The nanobody in this example covered a patch of the bacterial UPF0102 protein AKJ08_1667 where helices met strands and loops, a surface of nonpolar side chains interspersed with charged ones. All structures and binding effects described here were predicted by computation and are not experimental findings.

Target sequence: MSRAPARPSERRARGLAAEARAAAWLEEQGWEILDRNHVCRRGEVDIVASKGDTLVFVEVRSRTGTGFGHPLESISFRKRRRVIAAATDWAVRANLLNQRFIRFDVITVIDRGEGEDELHWIEGAFDAEGAC

Starting nanobody sequence: QVQLQESGGGLVQPGGSLRLSCAASGSIFSFFFVGWYRQPPGKQREWVATITPFGDIYYADSVKGRFAISRDNAKNTVYLQMNDLKPEDTAVYYCNANYGGELSWGQGTQVTVSS

Here is the predicted structure of the unmutated complex.
């Protein structure tokens, strides 16, 4: 018998947990979290972080060990466009767009069950070119 | 590394218009966030407008409705059309490009608005 898909509330809770895990991981790696869940009219971005002269905008993905799709699967065109829009809005408001090197990362948190997870961090995972 | 060159500045009367150009060489320009910044006399550089790789456009409140940013990827050029110019628009205007860990500035072009 196939498993029933997760309910919307369970998917939201898993997504929030994955974001918190990713933020904690970035802090452990020496990054300062500047903002989380930035939303503007044109899009959203999960985490904004900085280290040295680099400002990184992070999309967080949550997966299970039996989930459909490859853990390193690229982010869709529409999602990349939305992340870039939210990142631009944030960076303009913060007056950092011209002051920092800009990078877009993906962090995938894979639930392996029994309280275990696996984190994959892909630095420079996408840009506007990959949007096609 | 992208190299940027601004042009189109000059002296203009209040209410006049100018079009600035930012020409890029050496790289694929269509993937860059390109912005215009200005430095008024005795003041810090301030943001004016930005166009994203997807063509989304942002303006500072002080120029909204008067300035228009656009890009022509075939010519590797970004433009700033400045209409209804005011004395407070007097500044050195710089273009800036940011993509993939690359951050480049042009040398600037002077815009002076005076009667």
């Amino acid at each position: 018998m196939s498993r029933a898909p997760a309910r919307p509330s369970e998917r939201r809770a898993r997504g929030l947990a994955a974001e918190a895990r990713a933020a904690a991981w970035l802090e452990e790696q020496g990054w300062e979290i500047l903002d989380r869940n930035h939303v503007c009219r044109r899009g959203e971005v999960d985490i904004v972080a900085s280290k040295g002269d680099t400002l990184v905008f992070v999309e967080v993905r949550s997966r299970t060990g039996t989930g459909f799709g490859h853990p390193l699967e690229s982010i869709s065109f529409r999602k990349r466009r939305r992340v870039i829009a939210a990142a631009t809005d944030w960076a303009v408001r913060a007056n950092l767009l011209n002051q920092r090197f800009i990078r877009f990362d993906v962090i995938t948190v894979i639930d392996r069950g029994e309280g275990e997870d696996e984190l994959h961090w892909i630095e420079g995972a996408f840009d506007a070119e990959g949007a096609c | 590394q992208v190299q940027l060159q601004e042009s189109g500045g000059g002296l203009v009367q209040p209410g006049g218009s100018l079009r600035l150009s930012c020409a890029a060489s050496g790289s694929i320009f269509s993937f860059f966030f390109v912005g215009w910044y200005r430095q008024p006399p005795g003041k810090q550089r301030e943001w004016v407008a930005t166009i994203t790789p997807f063509g989304d456009i942002y303006y500072a409140d002080s120029v909204k409705g008067r300035f228009a940013i656009s890009r022509d990827n075939a010519k590797n050029t970004v433009y700033l059309q400045m209409n209804d110019l005011k004395p407070e628009d007097t500044a050195v205007y710089y273009c800036n490009a940011n993509y993939g860990g690359e951050l480049s500035w042009g040398q600037g072009t002077q815009v002076t608005v005076s009667s």

Residues are numbered sequentially along each chain, without an antibody numbering scheme. At the outset, the binder's CDR2 lay along the target helix bearing R81, I84 and T88, while CDR3 reached the target's L97 to I102 segment. Each mutant was built on, and compared with, the best design up to that point, called the working design.

The P53W+F54Q mutant's predicted affinity for the target decreased sharply. In CDR2, P53 had rested against target A128, and F54 against target F77, R81, I84 and A131. The mutant could not be placed reliably, so its contacts were unknown. Either replacing a compact proline with a bulky ring or trading an aromatic side chain for a polar one could have been responsible. The starting design was retained.

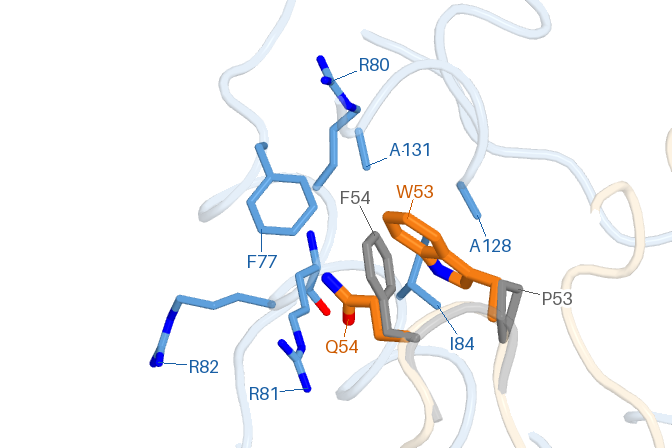
P53W+F54Q laid onto the earlier design's pose near target F77, R81, I84 and A128, with old side chains in gray, new ones in orange and target residues in blue. Only one of the repeated predictions is pictured each time, with dashes for its possible hydrogen bonds; a bond that most other predictions lack is treated as absent in the text.

Once T50W was in the sequence, predicted affinity was much lower. The small CDR2 threonine had touched target L97, and with tryptophan there no dependable binding arrangement emerged. There was probably too little room for an indole ring, and the change was dropped.

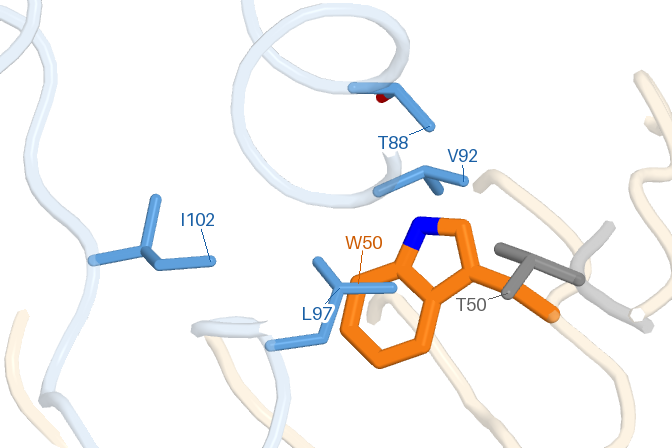
T50W with target T88, V92, L97 and I102.

If tested, F29S+G100Q was expected to come out ahead of the working design. In CDR1, F29 had made no lasting contact, and serine only grazed target A128 and E129. In CDR3, G100 had brushed target I102, whereas glutamine lay against target R103 and hydrogen-bonded to the backbone of target F126. Binder F32 also gained contact with target F104 and D127, although F31 lost target E129. The glutamine's reach offered a plausible explanation, but neither change was examined alone. Both were carried forward.

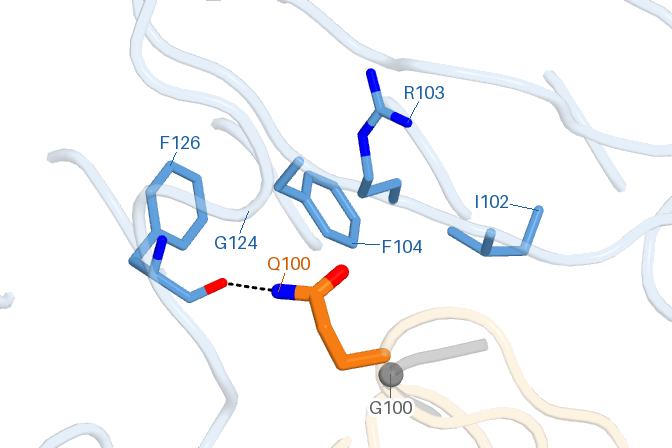
G100Q with target I102, R103, F104 and F126.

When Y58F was modeled, the complex with the target was stabilized. In the working design, this CDR2 tyrosine had been in firm contact only with target T88. Phenylalanine settled against target R42, A85, T88 and D89, while binder F33, T52 and P53 gained contact with target I84. Removing the hydroxyl may have let the ring sit closer to the helix without burying a polar group. This mutant became the working design.

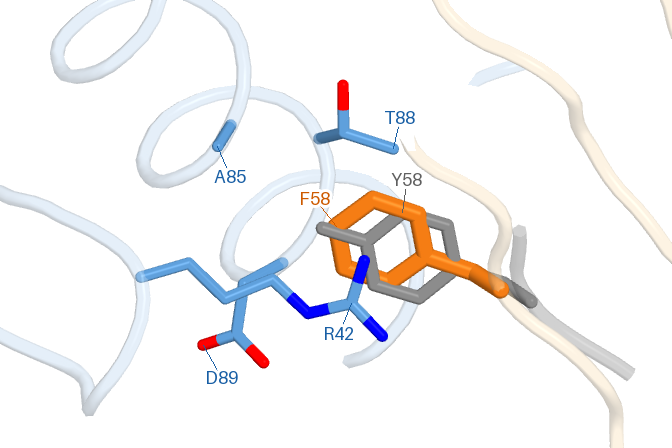
Y58F with target R42, A85, T88 and D89.

Modeled next was F58V+L103R, which appeared to impair binding severely. Valine kept only a glancing contact with target T88 from the patch that F58 had covered. In CDR3, L103 had leaned on target Q99 and F101. Arginine still met F101, and added contact with target R100, a salt bridge to target D53 and hydrogen bonds to the backbone of target N98 and Q99. These polar gains may have failed to repay the loss of the ring, though the arginine could have carried its own cost. Neither change was kept.

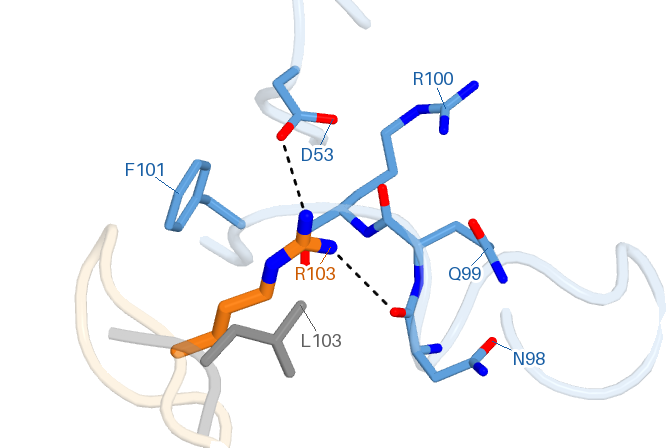
L103R with target D53, N98, Q99, R100 and F101.

The F33W mutant's predicted affinity was roughly maintained. In CDR1, F33 had contacted target I84 and F104. Tryptophan instead reached target F57, A87, T88, A91, L97, N98 and I102 and hydrogen-bonded to T88, while binder F32 took up I84 and F104. The indole seemed to fit this largely nonpolar area, but the contacts did not explain why a broader footprint brought no clear gain. The working design stayed as it was.

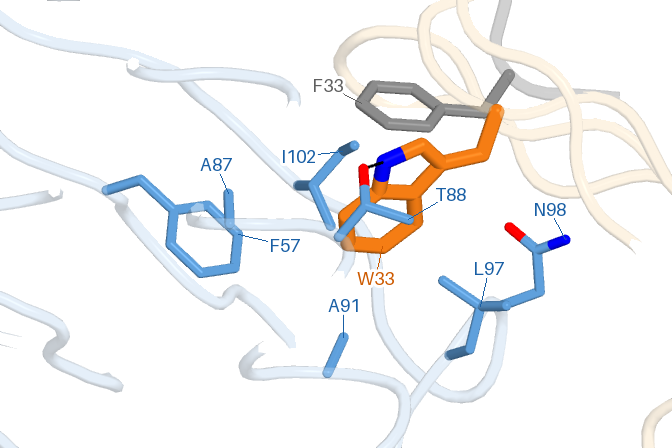
F33W with target F57, T88, A91, L97 and I102.

With N98Q in the binder, computed affinity was essentially unchanged. This CDR3 asparagine had hydrogen-bonded to the backbone of target L97 and R100. The longer glutamine bonded to the backbone of target I102 instead, and both side chains lay against I102. One set of backbone interactions apparently substituted for another, and the change was not adopted.

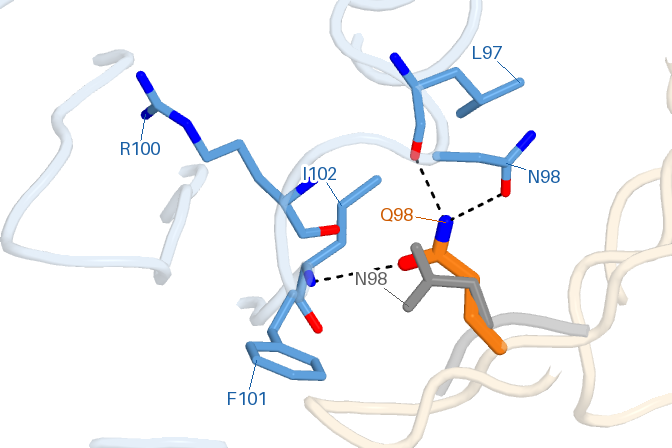
Binder N98Q with target L97, R100 and I102.

The combination F33W+N98Q+Y99K+L103I was predicted to come out ahead of the working design. W33 again left target I84 and F104 for F57, T88, A91, L97 and I102, with a hydrogen bond to T88. Binder Q98 gave up the asparagine's backbone bonds and only skimmed target N98 and R100. K99 lost the tyrosine's contact with target D127, and I103 kept the leucine's contact with target F101. Meanwhile, binder F32 gained target I102, F104 and D127.

Since F33W and N98Q had each been about neutral alone, the benefit could have come from the other changes or from the combination. All four were carried forward.

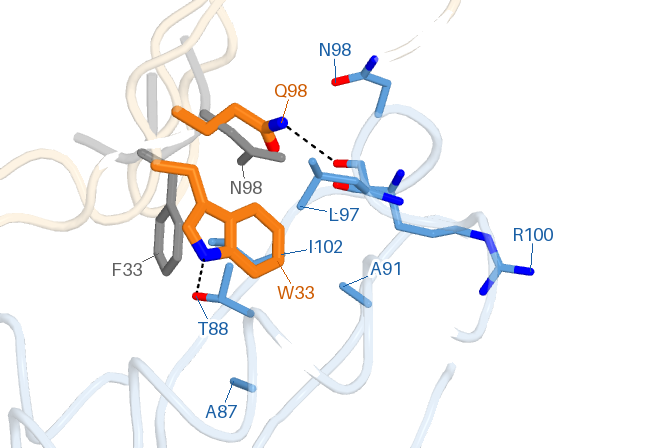
F33W and N98Q with target T88, A91, L97, N98, R100 and I102.

When F32Y+D56G+I57H+F58H was modeled, the complex was strongly destabilized. In CDR1, Y32 kept target I102, F104 and D127 but exchanged I84 for A128. The CDR2 losses were broader: G56 lacked the aspartate's salt bridge to target R81, H57 lost the backbone hydrogen bond to target R42, and H58 left the phenylalanine's patch for target V92. A weakened CDR2 edge was the likely cause, although no single change could be blamed. The mutant was set aside.

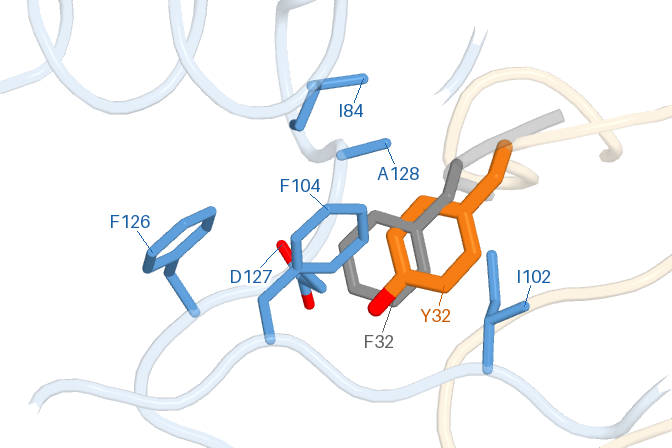
F32Y with target I84, I102, F104, D127 and A128.

Modeled on its own, F54W appeared to impair binding. F54 had nestled among target F77, R80, R81 and I84. Tryptophan retained R80, R81 and I84 but traded F77 for A128 and A131, and binder T52 lost target I84. The site seemed to suit the smaller ring, which could meet the aromatic F77, and phenylalanine stayed.

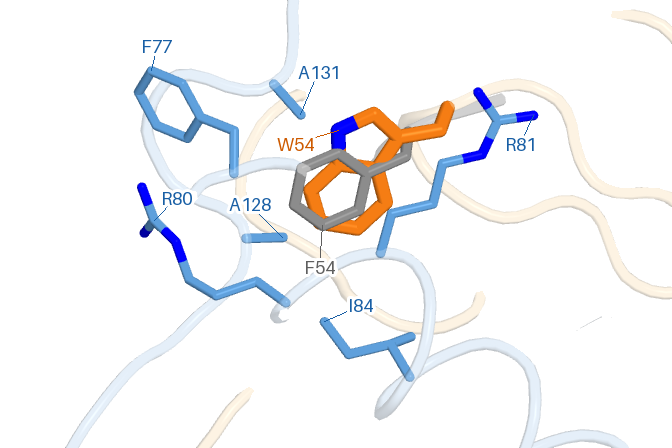
F54W with target F77, R80, R81, I84, A128 and A131.

The F58Q mutant's predicted affinity decreased. Glutamine remained near target R42, A85, T88 and D89, but touched them and V92 only lightly. A flexible amide presumably could not replace the broad, flat face of the phenyl ring, even among partly polar neighbors. F58 was retained.

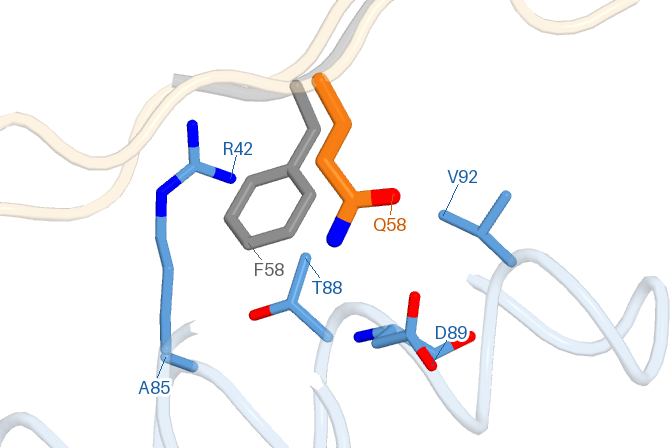
F58Q with target R42, A85, T88, D89 and V92.

Once T52S was introduced, expected affinity was lower. The CDR2 threonine had pressed against target I84, whereas serine made no persistent contact. As the two differ by just a methyl group, that small nonpolar contact probably mattered, and threonine was kept.

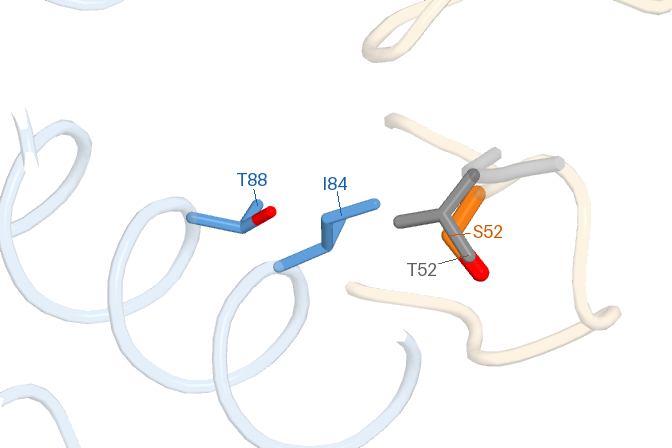
T52S with target I84 and T88.

If tested, T50V+F58L was expected to fall behind the working design. Valine turned the threonine's light touch on target L97 into a firmer contact, but leucine abandoned the phenylalanine's patch for target V92. Framework Y37 also lost its hydrogen bond to target N98. Loss of the ring was a likely cause, in keeping with F58Q, while the effect of T50V alone remained unknown. Neither change was adopted.

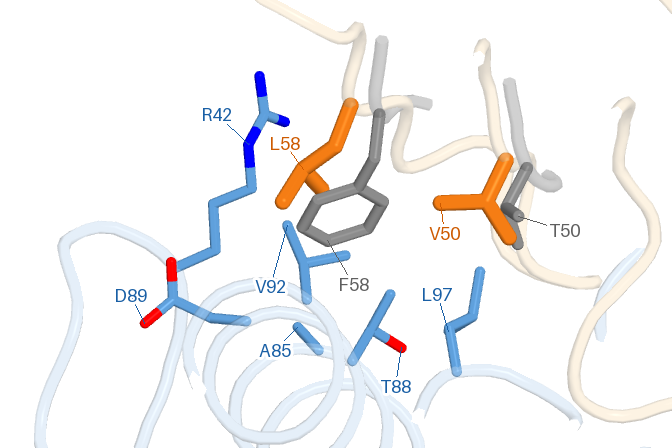
T50V+F58L with target R42, A85, T88, D89, V92 and L97.

When F54I+I57V was modeled, the complex was greatly destabilized. I54 touched target R81 and A131 but lost F77, R80 and I84, and V57 no longer made the backbone hydrogen bond to target R42. The salt bridge from binder D56 to target R81 also disappeared, as did the contacts of F58 with target R42 and A85. These outwardly mild changes seemed together to unseat much of CDR2, and both were discarded.

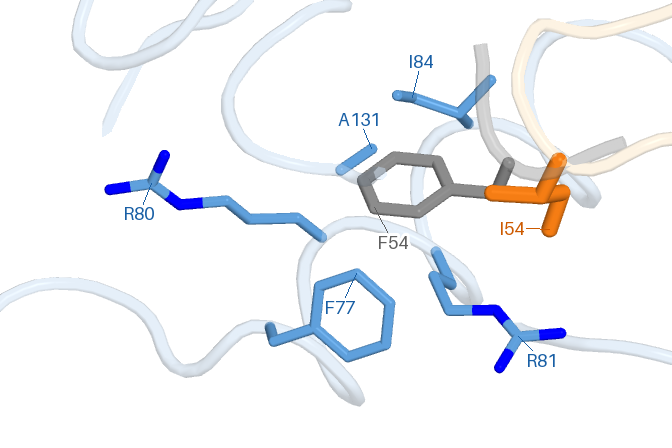
F54I with target F77, R80, R81, I84 and A131.

In the model, I103E appeared to impair binding severely. Glutamate still lay against target F101, as isoleucine had, and framework Y37 lost its hydrogen bond to target N98. These contacts did not fully explain so large an effect. Placing a charge against a nonpolar ring may have been costly, a reading also compatible with the mutant containing L103R. Isoleucine was retained.

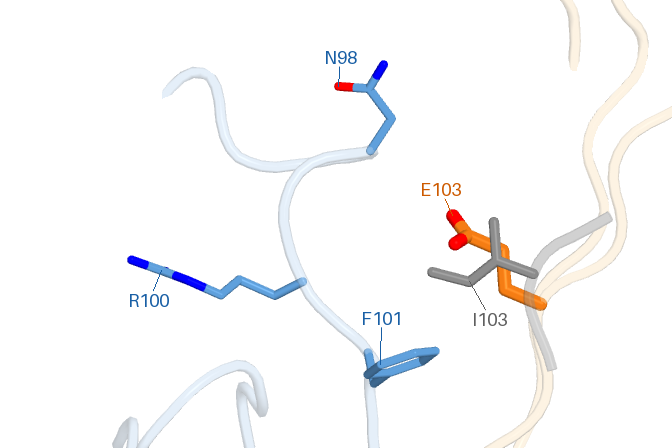
I103E with target N98, R100 and F101.

The best design overall carried F29S+F33W+Y58F+N98Q+Y99K+G100Q+L103I. It was predicted to bind far better than the starting nanobody, and its interface was modeled with confidence.

Final sequence: QVQLQESGGGLVQPGGSLRLSCAASGSISSFFWVGWYRQPPGKQREWVATITPFGDIFYADSVKGRFAISRDNAKNTVYLQMNDLKPEDTAVYYCNAQKQGEISWGQGTQVTVSS

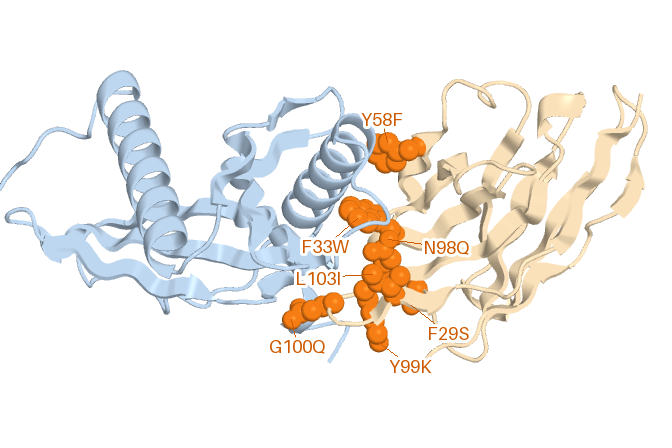
The final complex, with the target in pale blue, the binder in pale orange and side chains that differ from the start as orange spheres.

For this target, the predictions favored phenylalanine at binder position 54, beside target F77 and I84, and at 58, across target R42, A85, T88 and D89, with threonine at 52 against target I84. The best design also kept the D56 salt bridge to target R81 and the I57 backbone bond to target R42. Its aromatic F32 and W33 covered the nonpolar area around target I102 and F104, although tryptophan alone gave no clear advantage. Elsewhere, Q100 met target R103, nonpolar I103 met target F101, and framework Y37 and W47 engaged target N98 and the V92/L97 patch, respectively.

The predictions argued against tryptophan at binder positions 50 or 54, serine at 52, tyrosine or glutamine at 58, and glutamate at 103. Other replacements at 54 and 58 fared poorly too, but only in combinations. Overall, the models favored nonpolar side chains closely matched in size and shape to each site, with the polar links of CDR2 left intact.